User: How does a small protein grip a surface that mixes exposed strand backbone, hydrophobic patches and charged helix side chains? The target is an Asp23/Gls24 family envelope stress response protein from Saccharopolyspora, and the binder has 78 residues.

Target: MSAPVAEAQDAGERGSLEIDRGVLRKIVEHAASGVPGVARTRRGPSAKLSGPAEELRIRLDLPVSYPEPVRETARAVREAVSEELERLADAGVLNVEVTVSALVPAARRNRVE

Starting binder: QLLFEEGEVKLLEEEEGGSIYLFLRKSGDDIEAEFDIIDDDDVIRVPGFVYDPETGLFTFPENPDKPWSLEEILKALQ

Backbone model:
Amino acid sequence: MSAPVAEAQDAGERGSLEIDRGVLRKIVEHAASGVPGVARTRRGPSAKLSGPAEELRIRLDLPVSYPEPVRETARAVREAVSEELERLADAGVLNVEVTVSALVPAARRNRVE
Amino acid sequence: QLLFEEGEVKLLEEEEGGSIYLFLRKSGDDIEAEFDIIDDDDVIRVPGFVYDPETGLFTFPENPDKPWSLEEILKALQ
């Protein structure tokens, strides 16, 4: 007689599974920083996440380059963030609230007064 | 007559679901302004402007030497 090995227990014993919020935050911030129209600043985009991994609510402070269209940039950021969270963490996004933390002029280092 | 008290002002409504709102709030001697863009089910917030009712212009603290007209801001928020 061999003892059975309980390898898997469906539901109940793991009533809540939480993904490391720091990892999710880094995914969000990295994804946002790669979108055209997001300004390159010293700190970059900053995110705060709440809710379960399947229904994340994201507050994102986003530096935007002008004259890039703010609305279009934010839409592209939301798409990139949702796609990367799903791909990398199997996480779902309920909404993304964007706060424009800065309107930064496009860099023109060779212009001198 | 326009009154500059705390409140919501709807600035622009587009046929395909975009709306821009202006919120004005007194803070000491300043009138703070925030522009909110309703984009589908999400909100894009652009806080941090200071409104000057005498000139009708807005300034952003990061670049106080450049006053913004409402029209300039609305173009930037598209």

Expert: It must replace the water around polar groups with suitable partners while covering the nonpolar surface. At the start, the binder's fourth strand pairs with the target backbone at Val98 and Val100, its acidic residues meet target Arg71, Arg75 and Arg78, and its C-terminus rests by target Val70. Every structure and outcome here is computed, and none is measured.

User: The starting design is the first template. What do I44Y, R45G and A76V do? Binder Ile44 touches target Arg71, Ala74 and Val98, while Arg45 and Ala76 make backbone hydrogen bonds.

Expert: The set is predicted to be damaging and is dropped. The backbone bonds survive and Val76 reaches target Tyr66, but Tyr44 loses target Arg71. Glycine's flexibility may also loosen the strand, though the effects cannot be separated.

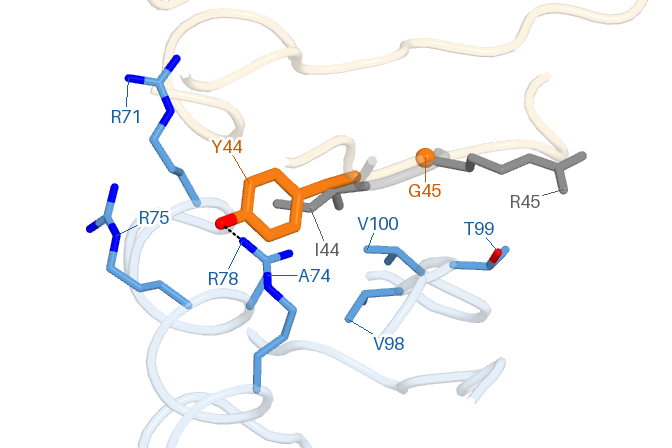
I44Y and R45G near target Arg71, Ala74 and Val98, with old side chains gray, new ones orange and target residues blue. Throughout, dashed lines are the polar contacts of just the one model drawn; the description keeps to bonds found in a majority of the models.

User: And D39E, V43Q and I44A? Binder Asp39 pairs with target Arg75, Val43 grazes target Arg78 and Val98, and Ile44 sits as before.

Expert: These are predicted to be tolerated, so the template stands. Glu39 keeps the salt bridge, Gln43 bonds backbone to backbone with target Val98, and Ala44 touches only that valine. Better strand pairing may offset the lost packing.

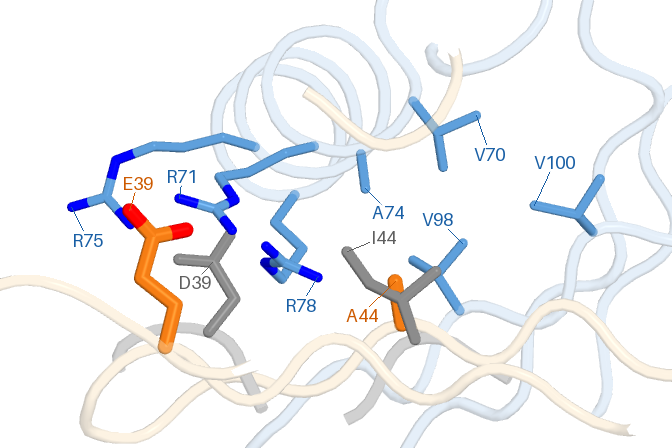
I44A and D39E beside target Arg71, Arg75 and Val98.

User: What about K10N? Binder Lys10, in the first strand, has no lasting contact with the target.

Expert: Predicted to be advantageous, it enters the template. Asn10 makes no lasting contact either, and binder Glu14 loses its salt bridge to target Arg71, so the contacts do not explain the gain.

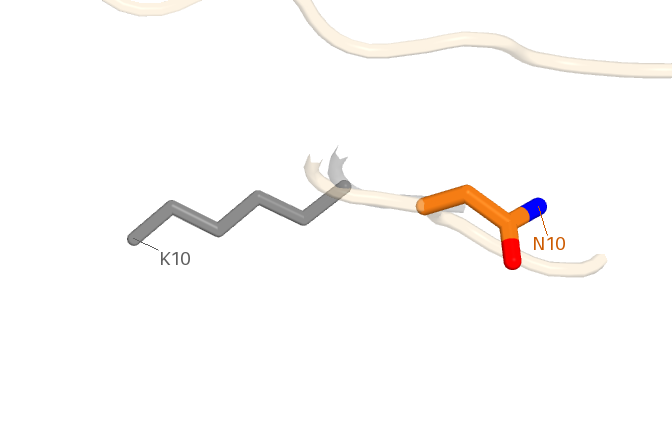
K10N, with the old binder laid onto the new pose and no target residue close enough to draw.

User: Next is I44T alone, replacing the isoleucine against target Arg71, Ala74 and Val98.

Expert: This substitution is predicted to be advantageous and is kept. Thr44 still touches target Ala74 and Val98 and adds a hydrogen bond to target Arg78. Binder Val43 now pairs with the Val98 backbone, and binder Glu15 and Asp39 form salt bridges with target Arg71. Threonine probably fits because it retains a strand-favoring branched shape while offering a hydroxyl.

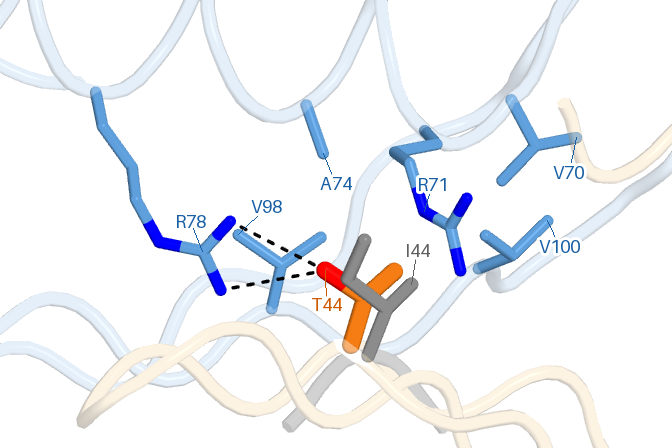
I44T among target Ala74, Arg78 and Val98.

User: How do I20E, D42A and F60L fare? Binder Ile20 touches target Arg71, Asp42 forms a salt bridge with target Arg78, and Phe60 touches target Ala102.

Expert: They are predicted to be tolerated, with no gain to carry forward. Glu20 takes over from binder Glu15 in pairing with Arg71, Ala42 touches Arg78 without a charge, and Leu60 shifts to target Leu103. Gains and losses may cancel.

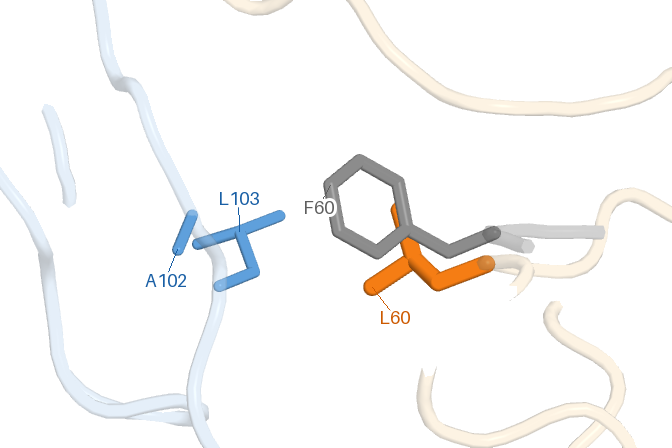
F60L near target Ala102 and Leu103.

User: What of N63D, at a binder loop position that stays clear of the target?

Expert: The template is unchanged, as this is predicted to be neutral. Asp63 also finds no partner, so its charge probably faces solvent.

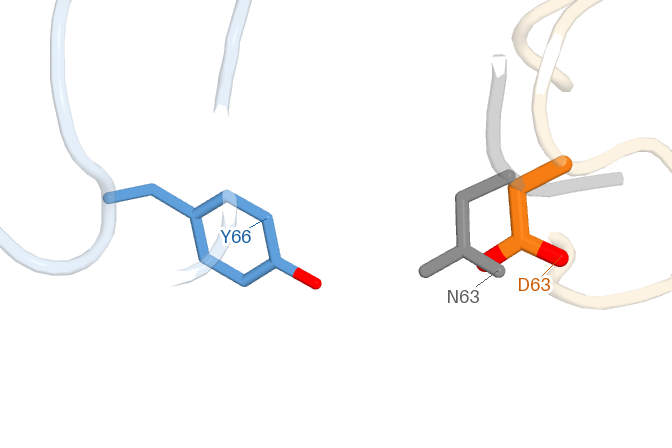
N63D near target Tyr66.

User: Consider G18V, F60H and E62D. Binder Gly18 and Glu62 make no persistent contact, and Phe60 touches target Ala102.

Expert: Together they are predicted to be advantageous, and all join the template. Val18 leans on target Arg71, and His60 on target Leu103. Asp62 meets target Ala102 and Val104 and hydrogen-bonds to the Leu103 backbone. Wider coverage of this strand plausibly helps, but no single substitution can take the credit.

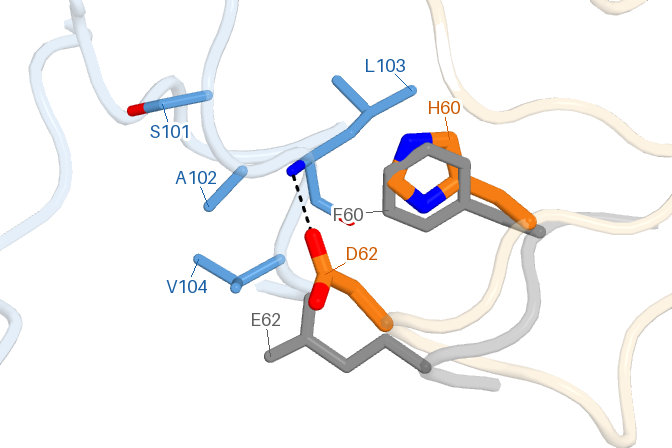
E62D and F60H along target Ser101 to Val104.

User: And T44P? Binder Thr44 touches target Ala74 and Val98 and bonds to Arg78.

Expert: It is predicted to be severely damaging, so threonine stays. Pro44 touches only Ala74, and neighboring Val43 loses its hydrogen bonds to target Arg78 and Val98. Proline lacks an amide hydrogen and restricts the backbone, which probably distorts the paired strand.

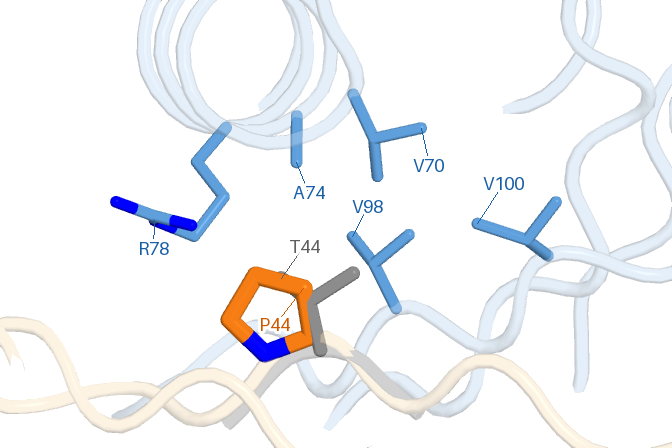
T44P beside target Ala74, Arg78 and Val98.

User: What does V43I do? Binder Val43 bonds through its backbone to target Arg78 and Val98.

Expert: Isoleucine is predicted to be tolerated but is not adopted. Both bonds remain, as is reasonable when the backbone does the work and the side chains are so alike.

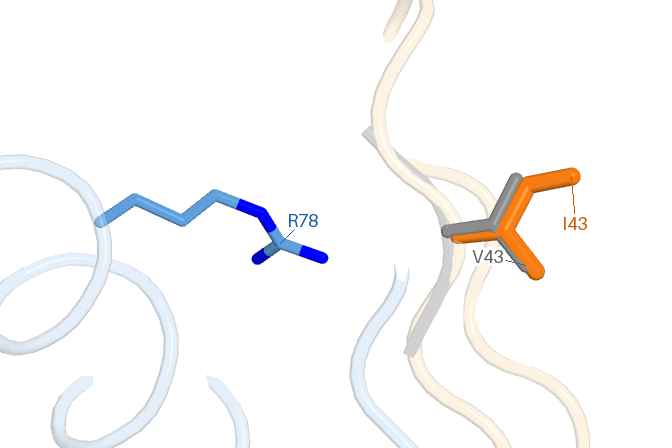
V43I next to target Arg78.

User: Now take T44Q, R45S and W68F. Binder Thr44 bonds to target Arg78, Arg45 has a salt bridge with target Glu97, and Trp68 lies against target Tyr66 and Leu103.

Expert: The predicted effect is severely damaging, and the set is discarded. No reliable bound arrangement emerges, so new contacts cannot be described. Disturbing the strand and shrinking the aromatic ring together may remove too much support.

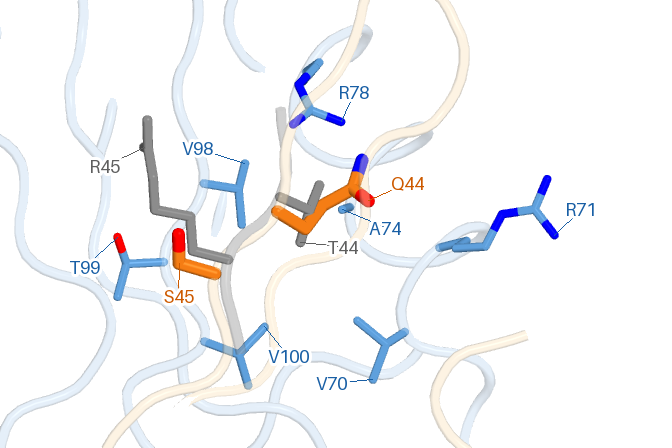
T44Q and R45S with target Arg78, Val98 and Val100.

User: What about I37W, D39Q, W68L and L77V? Binder Ile37 and Asp39 engage target Arg71, Trp68 covers target Tyr66 and Leu103, and Leu77 touches target Val70.

Expert: This round is predicted to be highly damaging and leaves the template alone. Trp37 and Val77 keep their partners, but Gln39 loses the salt bridge and Leu68 only brushes Tyr66. The missing charge and smaller hydrophobic surface are both plausible causes.

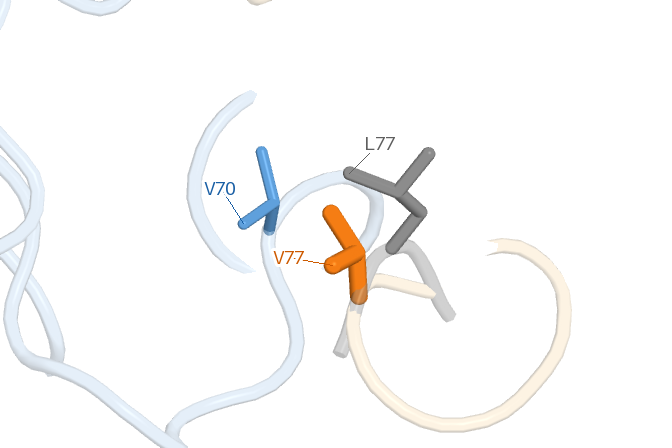
L77V against target Val70.

User: And D39S, W68R, E72M and Q78E? Binder Asp39 and Trp68 sit as before, Glu72 has no partner, and Gln78 bonds to the target backbone from Val70 to Glu72.

Expert: Heavy damage is predicted, and none is retained. Ser39 and Met72 make no stable contact, Arg68 keeps target Tyr66 but loses Leu103, and Glu78 gives up the backbone bonds. Repulsion from target Glu72 might contribute, but several anchors change at once.

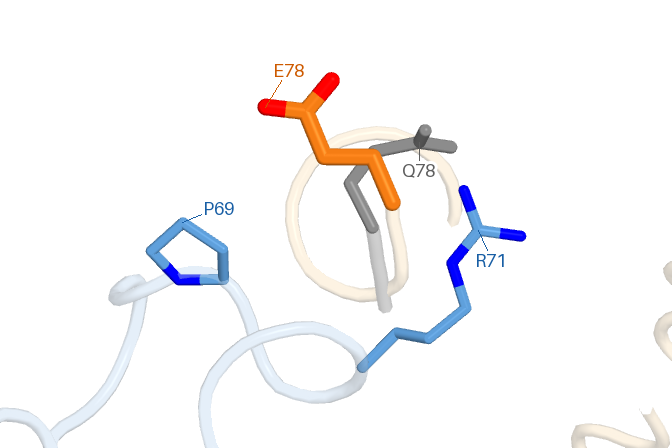
Q78E near target Pro69 and Arg71.

User: How about D42Q, P61K, N63D and A76N? Binder Asp42 pairs with target Arg78, Pro61 has no partner, Asn63 touches target Pro105, and Ala76 bonds to the target's Val70 backbone.

Expert: The combination is predicted to be advantageous and becomes the template. Gln42 hydrogen-bonds to target Arg78, Lys61 to the target's Ser101 backbone, and Asp63 to target Tyr66. Asn76 adds bonds to the target backbone at Pro67 and Glu68. Satisfying these exposed polar groups probably helps. N63D was neutral earlier, so any benefit from it would depend on its surroundings.

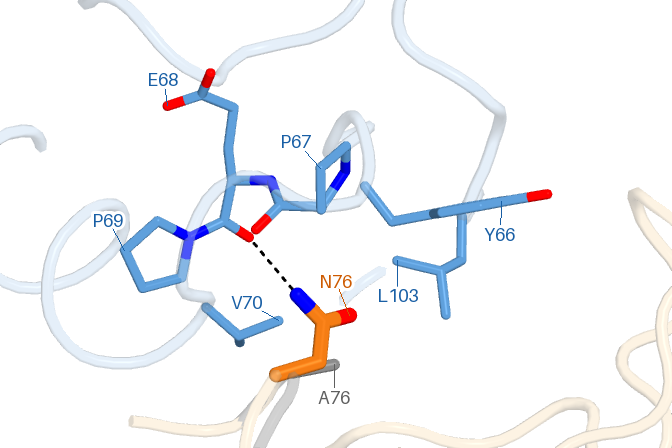
A76N beside target Tyr66 to Val70.

User: What happens with K66W? Binder Lys66, in a loop, lies against target Tyr66.

Expert: Tryptophan is predicted to be damaging, so lysine remains. Trp66 fails to hold the contact, and binder Asp63 loses its bond to that tyrosine. The rigid ring may not fit where a flexible chain does.

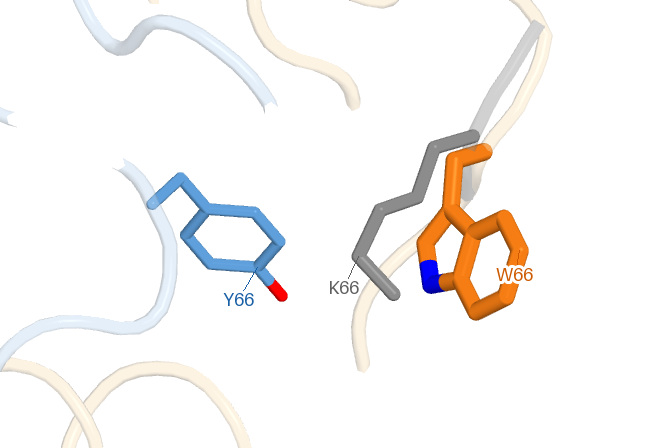
K66W near target Tyr66.

User: And P67K? Binder Pro67 makes no sustained contact with the target.

Expert: It is predicted to be tolerated, and the template stays. Lys67 likewise engages nothing, probably facing solvent.

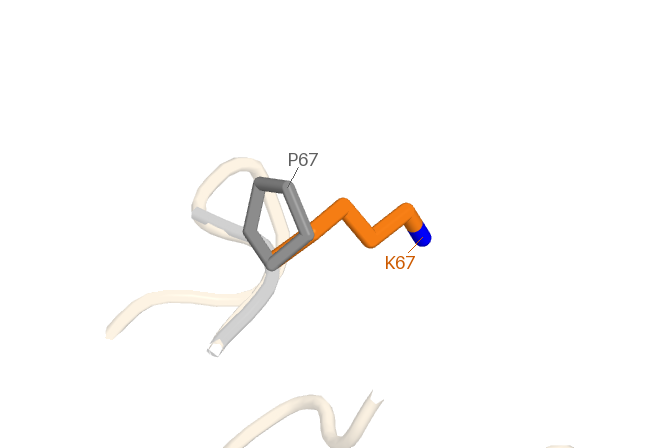
P67K, with no target residue close enough to draw.

User: What of V43P, T44K, K66R and N76Q? Binder Val43 and Thr44 hold target Arg78 and Val98, Lys66 touches target Tyr66, and Asn76 bonds to the target's Pro67 loop.

Expert: These are predicted to be severely damaging and are set aside. The complex cannot be modelled with confidence. Proline may again disrupt the strand, and Lys44 may repel Arg78, but neither is tested alone.

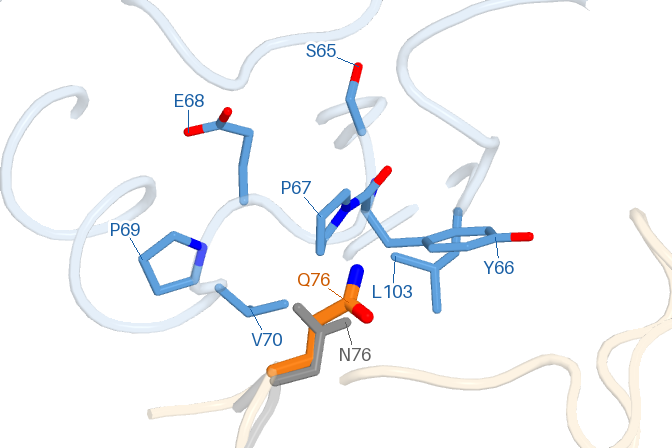
N76Q near target Pro67, Glu68 and Val70, with the variant laid onto the earlier design's pose.

User: Which design comes out best overall?

Expert: The template from round 13, carrying K10N, G18V, D42Q, I44T, F60H, P61K, E62D, N63D and A76N. It is predicted to be far better than the start, with a confidently modelled interface.

Final binder: QLLFEEGEVNLLEEEEGVSIYLFLRKSGDDIEAEFDIIDDDQVTRVPGFVYDPETGLFTHKDDPDKPWSLEEILKNLQ

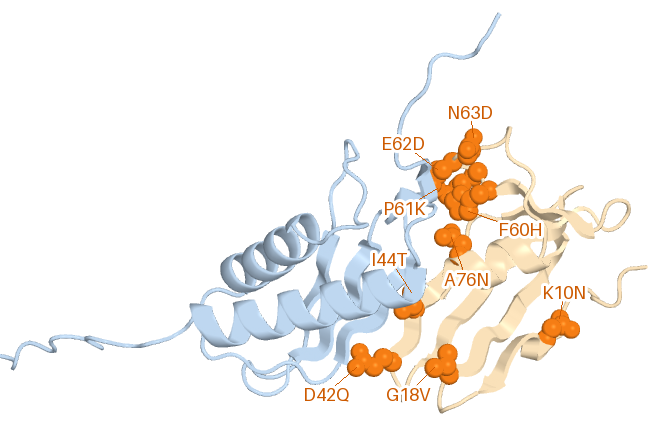
The final complex, with the target pale blue, the binder pale orange and side chains that differ from the start as orange spheres.

User: So what does this target want from a binder?

Expert: The predictions favor an undistorted strand at binder positions 43 to 45, paired with target Val98 and Val100. Threonine suits position 44, touching Val98 while bonding to target Arg78. Position 42 can meet that arginine without a charge.

Evidence from combined substitutions favors an acid at binder position 39 for target Arg71 and Arg75, and tryptophan at 68 across target Tyr66 and Leu103. It also favors short polar side chains that reach target backbone, such as binder Asp62 and Asn76. Binder Leu77 and Gln78 hold the start of the target helix, and Lys66 supports target Tyr66.

The predictions argue against proline in the paired strand and tryptophan at binder position 66. Less certainly, they discourage large side chains at 44, or giving up Asp39 and Trp68 together.